Mutating a nanobody against a YggU-like protein

The target was a YggU-like protein from leotiomyceta: MSNPAIRLVTAKGRQAPISIQLLCRVKPGVSANRQGIAAVSEDAIELCVAARARDGEANRAVRAVIAEALKVPKSDVEVVKGFKSREKTVSINSISVDKDKTPEEEIELIRIILQESVTR

The starting nanobody, numbered sequentially, was: QVQLQESGGGLVQPGGSLRLSCAASGFPFNLLEMSWVRQAPGEGREWVSSISSNGRRTYYADSVKGRFTIARDNVKNTLYLLMDSLKSDDTAVYYCAKKDYSLGRSKTFDYWGQGTQVTVSS

Folding the sequences together gives this model.
């Protein structure tokens, strides 16, 4: 089974999720007007960033793209795996989820939000 | 394309009842909190009631508690407001509203309907 592109993470001792994790594939070095989310699939969020493939710049651009798409503060967005890789895991922390939704419904809403950023 | 279409308003005497409907399309209605807001002539918009995505939590402005009931049908993508014991102060255009479905904690309402007029007069 492939890892899903969007996961909810629950802290030990808590019943509600505390963060979202996104599995991202990143294409660096695009023009600034092409920066953004390029595609959303079941196994990856495909991103384009203007930053060149050099230390830290791509990671900062990835955080900015995700924060803008989800309309959350950039400080809540962190690259947690794949710092030097085009395949990155991005965490969005300090989230509040609707307890009346199943995890599957919450993931679907997140997917819709990301997909709408593609068509902007 | 997002569409919200309100209906069911009309002229009613004080103490009367009305049921408003809002037909929704073009967005994932069953995943979103929905609200009714109203606007009386010459005044700003006033939040009336909200209902959670699955309908299990409802919220009401103090001015309407005990008289109004919000409901939703997620199969028909329809939001309802059942209004009982209407007063002249309830005269307004009523709009259904959805919140922006971004993950941000501060969300604005998007008002896409034309509204439906409720007039309560003796």
């Amino acid at each position: 089974m492939s890892n899903p592109a969007i996961r909810l993470v629950t802290a030990k001792g808590r019943q509600a999720p505390i963060s979202i994790q996104l599995l991202c594939r990143v294409k660096p070095g695009v023009s600034a007007n092409r920066q953004g989310i390029a595609a959303v699939s079941e196994d990856a969020i495909e991103l384009c960033v203007a930053a060149r493939a050099r230390d830290g710049e791509a990671n900062r651009a990835v955080r900015a793209v995700i924060a803008e798409a989800l309309k959350v503060p950039k400080s809540d967005v962190e690259v947690v795996k794949g710092f030097k890789s085009r395949e990155k895991t991005v965490s969005i922390n300090s989230i509040s989820v609707d307890k009346d939704k199943t995890p599957e419904e919450e993931i679907e809403l997140i997917r819709i939000i990301l997909q709408e950023s593609v068509t902007r | 394309q997002v569409q919200l279409q309100e209906s069911g308003g009309g002229l009613v005497q004080p103490g009367g009842s009305l049921r408003l409907s809002c037909a929704a399309s073009g967005f994932p209605f069953n995943l979103l909190e929905m609200s009714w807001v109203r606007q009386a002539p010459g005044e700003g918009r006033e939040w009336v009631s909200s209902i959670s995505s699955n309908g299990r939590r409802t919220y009401y402005a103090d001015s309407v508690k005990g008289r109004f009931t919000i409901a939703r049908d997620n199969v028909k993508n329809t939001l309802y407001l059942l209004m009982d014991s209407l007063k002249s102060d309830d005269t307004a255009v009523y709009y259904c509203a959805k919140k922006d479905y971004s993950l941000g904690r501060s969300k604005t309402f998007d008002y896409w309907g034309q509204g439906t007029q409720v007039t309560v007069s003796s």

All structures and binding outcomes here were predictions, with no experimental measurements behind them.

1. The binder was modified with glycine in place of Ser102, and its predicted affinity rose sharply. This CDR3 serine had rested against target Lys71, whereas glycine only grazed target Leu70, Lys71 and Ile113. Losing the side chain may have relieved crowding or allowed a more favorable backbone turn. The mutation was kept.

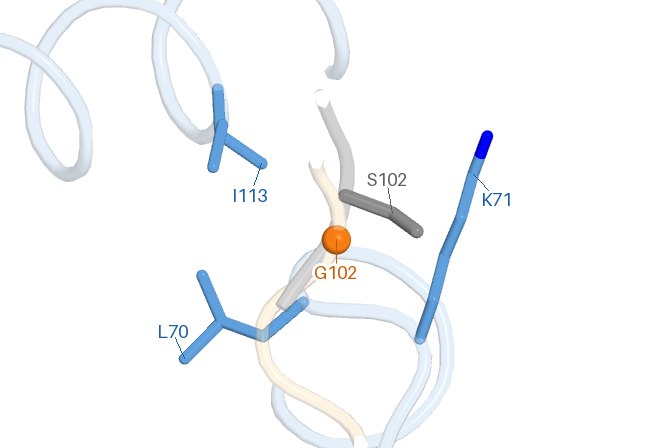
Glycine in place of Ser102 near target Leu70, Lys71 and Ile113, with the old residue gray, the new orange and the target's blue. The close-ups each come from a single predicted structure, whose polar contacts are dashed; some don't hold up in repeat predictions, and the text doesn't count them.

2. With arginine in place of Asn30, serine in place of Asn54 and leucine in place of Tyr101, the result was essentially unaffected predicted binding. Binder Arg30 gained salt bridges to target Glu105 and Glu108, while binder Ser54 and Arg56 engaged target Asp100. Leucine retained only target Ile113 among the tyrosine's partners. Gains and losses may have cancelled, and the candidate was set aside.

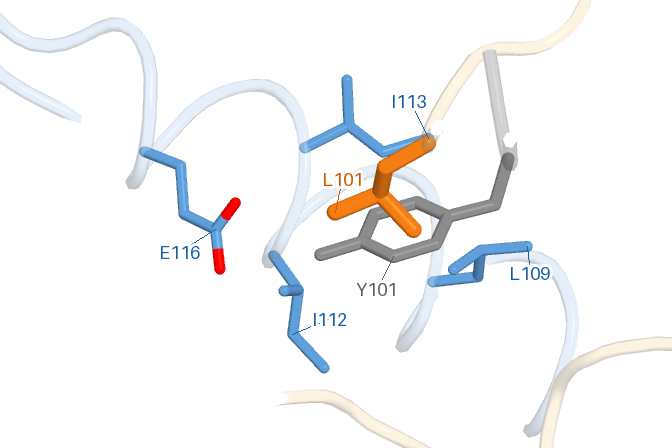
Leucine in place of Tyr101, with target Leu109, Ile112, Ile113 and Glu116.

3. Introducing arginine in place of Asn30 alone left predicted affinity about unchanged. The CDR1 asparagine had made no lasting contact, and arginine reached Glu105 and Glu108 on the target helix. Such salt bridges may only just repay the cost of stripping water from the charges. The mutation was not retained.

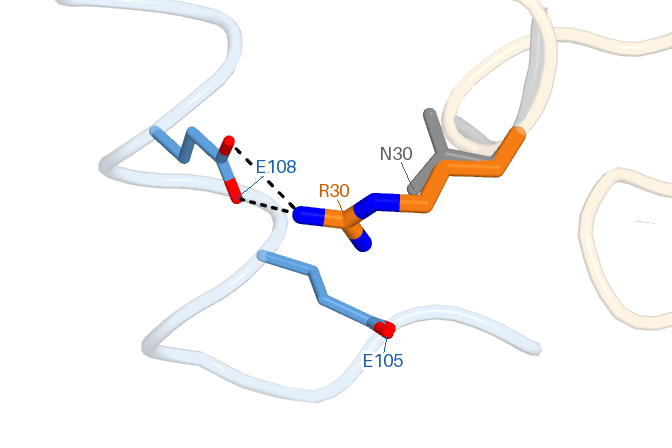
Arginine in place of Asn30, with target Glu105 and Glu108.

4. Given arginine in place of Asn54, tryptophan in place of Asp100 and asparagine in place of Gly104, the binder was predicted to bind less readily. Its Arg54 paired with target Glu105, but tryptophan traded a salt bridge to target Lys71 for packing against target Ile113. Binder Leu103 also lost its backbone hydrogen bond to target Leu70. Disturbing CDR3 plausibly outweighed the gains, and the candidate was dropped.

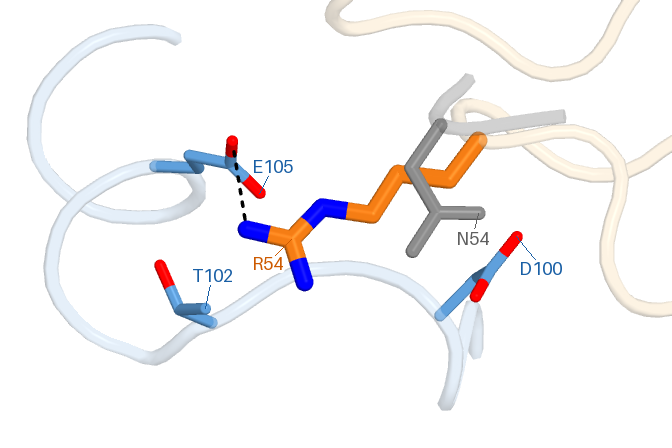
Arginine in place of Asn54, with target Asp100, Thr102 and Glu105.

5. Predicted affinity with arginine in place of Asn30, serine in place of Asn54 and proline in place of Thr108 improved. Binder Arg30 again bridged the two glutamates. CDR2 regrouped around target Asp100, with binder Ser53, Ser54 and Arg56 bonding to it as Arg57 let go. Like the threonine, proline made no persistent contact, though it may have stiffened CDR3. No single mutation could be credited, and all three were carried forward.

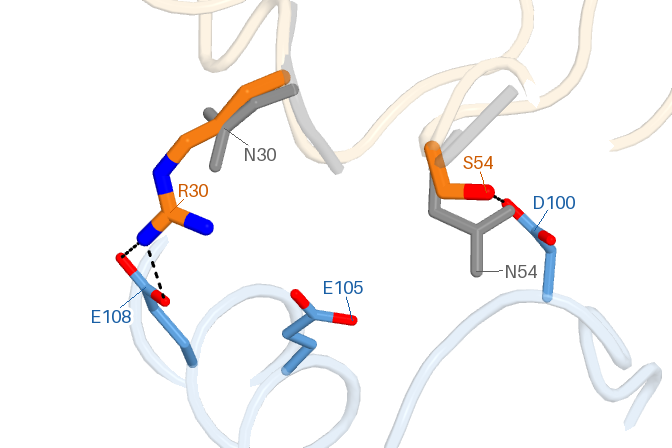
Serine in place of Asn54 and arginine in place of Asn30, with target Asp100, Glu105 and Glu108.

6. Carrying leucine in place of Arg30, tryptophan in place of Leu32 and arginine in place of Ser54, the modelled complex appeared less stable than that of the best design so far. Binder position 30 lost its salt bridges, while the tryptophan reached target Ile113 and the new arginine target Glu105. The binder shifted, perhaps to accommodate the added bulk, and its Tyr101 lost a hydrogen bond to target Glu116. The candidate was discarded.

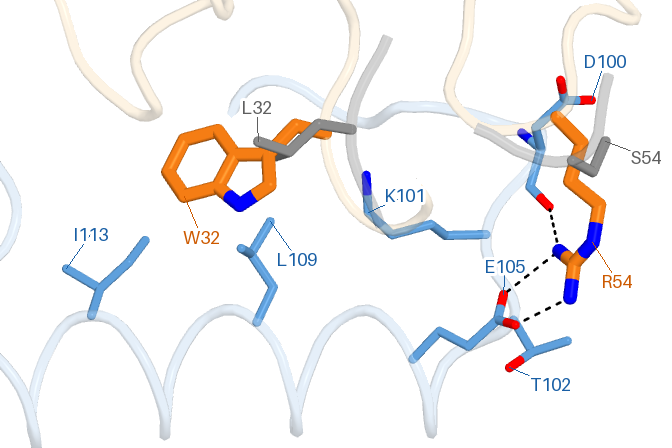
Arginine in place of Ser54 and tryptophan in place of Leu32, with target Asp100, Lys101, Thr102, Glu105, Leu109 and Ile113.

7. The binder received tyrosine in place of Arg30, lysine in place of Leu32 and aspartate in place of Arg57, and its predicted affinity fell steeply. It could not be placed reliably on the target, so its new contacts were unknown. Lysine put a charge where leucine had met the nonpolar target Leu109, and aspartate may have been repelled by target Asp100, despite replacing an arginine near target Lys99. None was kept.

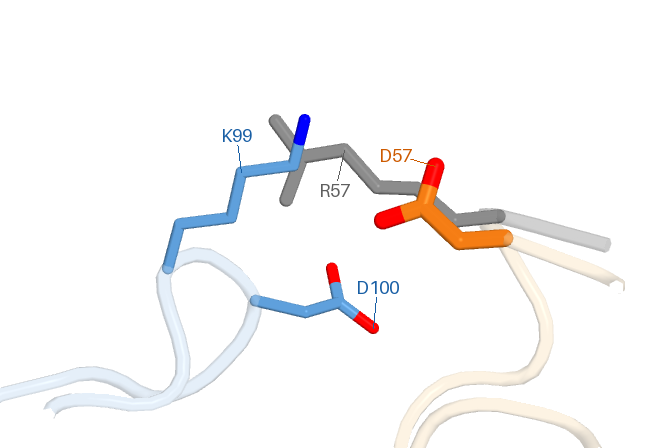
Aspartate in place of Arg57, with target Lys99 and Asp100.

8. For glycine in place of Arg30, threonine in place of Arg56 and serine in place of Tyr101, the outcome was poorer predicted binding. Both arginines' salt bridges disappeared, although threonine still hydrogen-bonded to target Asp100. Serine merely brushed target Ile113, where tyrosine had covered target Leu109, Ile113 and Glu116. New bonds elsewhere apparently did not offset the combined losses, and the candidate was dropped.

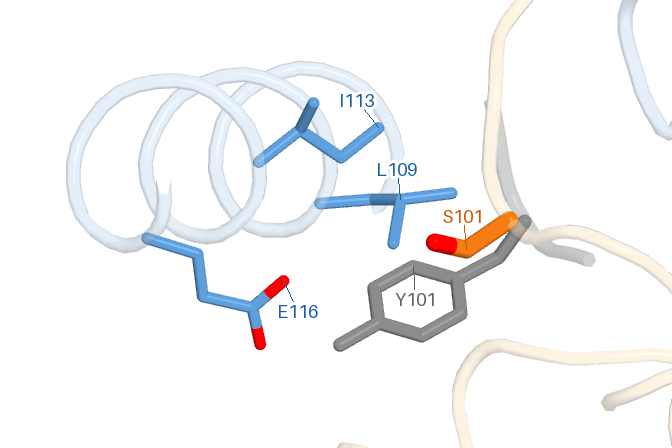
Serine in place of Tyr101, with target Leu109, Ile113 and Glu116.

9. Introducing threonine in place of Arg105 decreased predicted affinity. The CDR3 arginine had only skimmed target Ser94 and Ser96, and threonine held no contact. In CDR2, binder Ser53, Ser54 and Arg56 each lost a bond to target Asp100, while binder Arg57 gained one. The local contacts did not explain the decline, and arginine stayed.

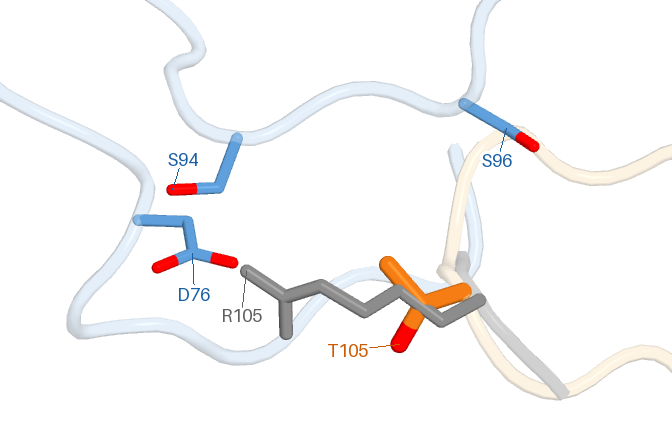
Threonine in place of Arg105, with target Asp76, Ser94 and Ser96.

10. Given threonine in place of Ser52, leucine in place of Arg56 and tryptophan in place of Tyr101, the binder was expected to bind less readily. Threonine kept a hydrogen bond to target Asp100, but leucine offered that charge only nonpolar contact, and binder Ser53 and Ser54 each lost a bond to it. Tryptophan lay along the helix without tyrosine's hydrogen bond to target Glu116. These polar losses were a plausible cause, and the candidate was set aside.

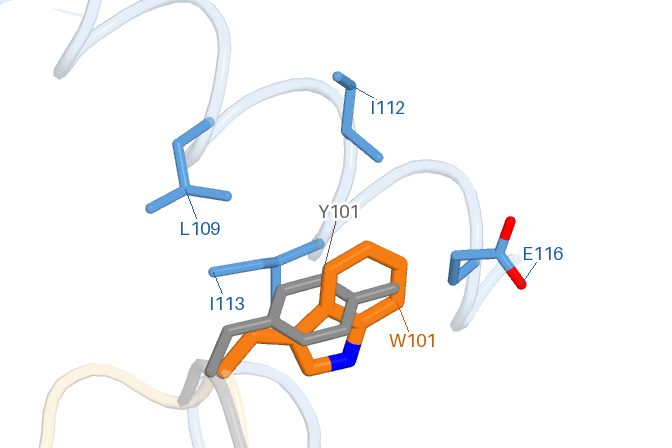
Tryptophan in place of Tyr101, with target Leu109, Ile112, Ile113 and Glu116.

11. Computed affinity with leucine in place of Tyr101, asparagine in place of Ser106 and leucine in place of Lys107 improved. Binder position 101 exchanged its helix contacts for a backbone hydrogen bond to target Lys71. Binder Leu107 settled against the same residue, where its lysine predecessor had held no contact and may have been repelled. Position 106 stayed clear of the target. The three were carried forward together, their separate contributions unresolved.

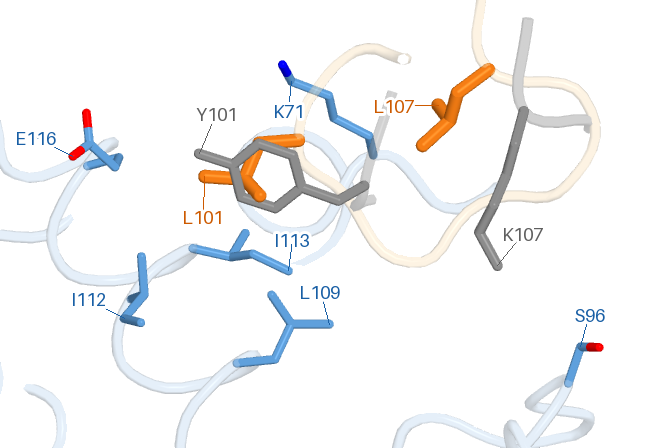
Leucines in place of Tyr101 and Lys107, with target Lys71, Ser96, Leu109, Ile112, Ile113 and Glu116.

12. Carrying valine in place of Arg30, the modelled complex appeared about as stable as that of the best design so far. The salt bridges to target Glu105 and Glu108 vanished, as did binder Leu31's contact with the latter. As in candidate 3, these charge pairs seemed to contribute little. Arginine remained.

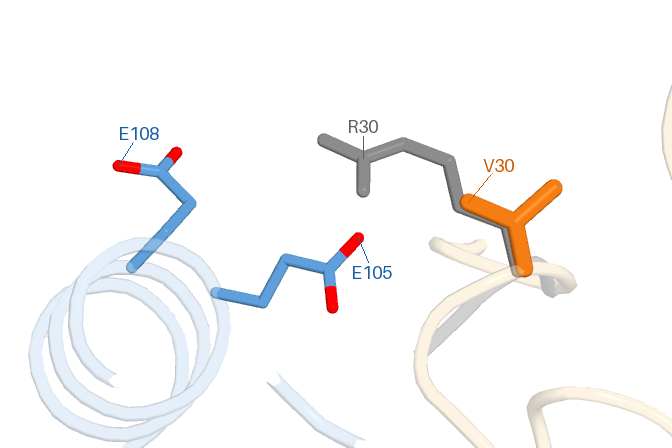
Valine in place of Arg30, with target Glu105 and Glu108.

13. The binder was altered with tryptophan in place of Leu31, lysine in place of Ser52 and tyrosine in place of Ser54, and its predicted affinity fell. Tryptophan lacked leucine's backbone hydrogen bond to target Lys101, and binder Leu32 parted from target Leu109. Both serines' hydrogen bonds to target Asp100 were also lost. The larger side chains probably fitted poorly around this target loop, and none was retained.

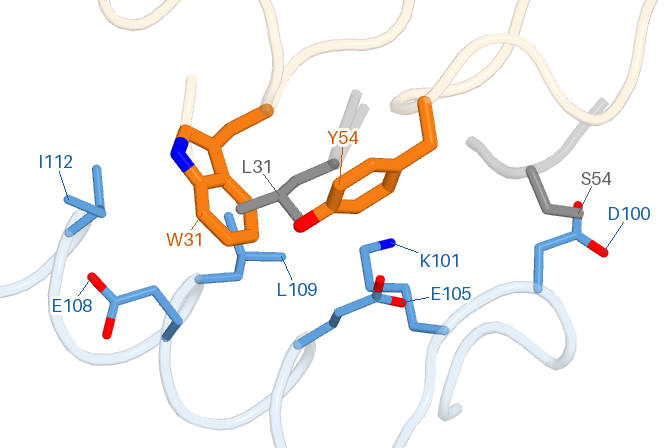
Tryptophan in place of Leu31 and tyrosine in place of Ser54, with target Asp100, Lys101, Glu105, Glu108, Leu109 and Ile112.

14. With glutamine in place of Gly102, valine in place of Leu103 and asparagine in place of Arg105, the result was much poorer predicted binding. Leucine had nestled among target Leu70, Ile110 and Ile113, but the shorter valine met only target Ile95. Hydrogen bonds to the backbone of target Leu70, Lys71 and Ser94 disappeared, and glutamine made only glancing contacts. Together the mutations probably unseated CDR3, and they were discarded.

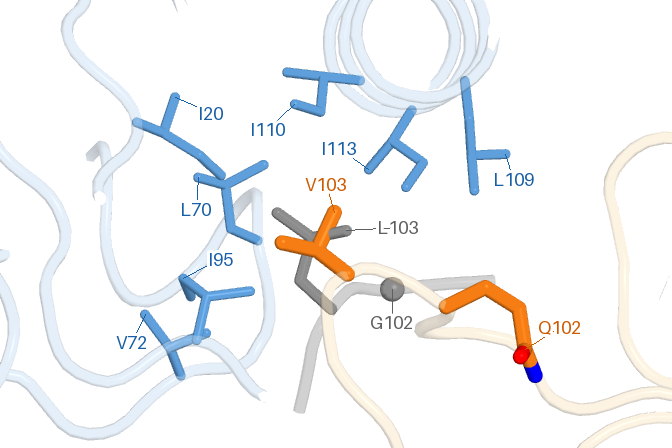
Valine in place of Leu103 and glutamine in place of Gly102, with target Ile20, Leu70, Val72, Ile95, Leu109, Ile110 and Ile113.

15. Introducing proline in place of Arg105 left predicted affinity about unchanged. Arginine's hydrogen bond to the backbone of target Ser94 was lost without replacement, suggesting that it was dispensable. The contacts did not reveal why proline was tolerated when threonine, in an earlier design, was not. The mutation was not adopted.

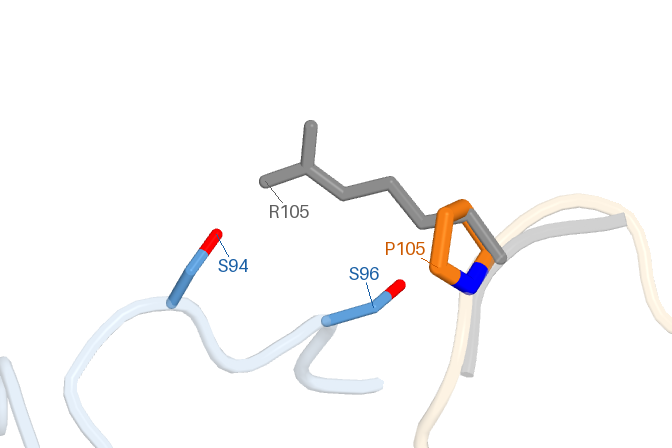
Proline in place of Arg105, with target Ser94 and Ser96.

Candidate 11 was the best overall, carrying Arg30, Ser54, Leu101, Gly102, Asn106, Leu107 and Pro108. It was predicted to bind far better than the starting nanobody, with moderate confidence in its interface.

Its sequence was: QVQLQESGGGLVQPGGSLRLSCAASGFPFRLLEMSWVRQAPGEGREWVSSISSSGRRTYYADSVKGRFTIARDNVKNTLYLLMDSLKSDDTAVYYCAKKDLGLGRNLPFDYWGQGTQVTVSS

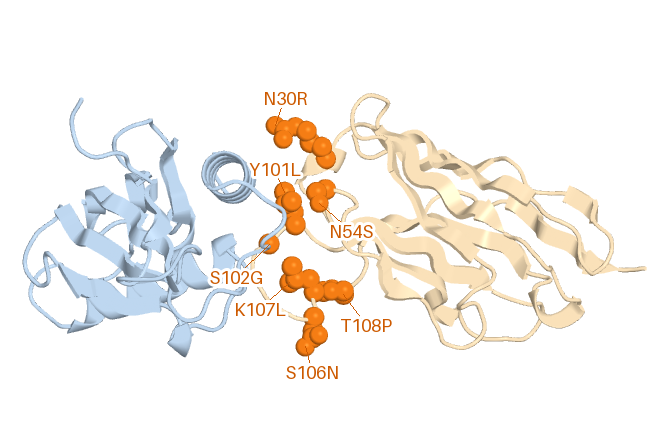
The whole final complex, with the target pale blue, the binder pale orange and side chains differing from the start as orange spheres.

In CDR3, the predictions favored glycine at position 102, the only mutation that helped on its own, and leucine at 103 against target Leu70, Ile110 and Ile113. Target Lys71 was best met by binder Asp100, Leu107 and backbone hydrogen bonds. In CDR2, they favored small hydrogen-bonding serines at 52 to 54 and arginines at 56 and 57 around target Asp98 and Asp100. In CDR1, leucines at 31 and 32 suited the target helix, while the salt bridges from position 30 were optional.

The predictions disfavored bulky side chains at binder positions 31, 32, 52 and 54, a positive charge at 32, an acid at 57, and enlarging 102 while shortening 103. Those mutations came in groups, so each warning remained an inference.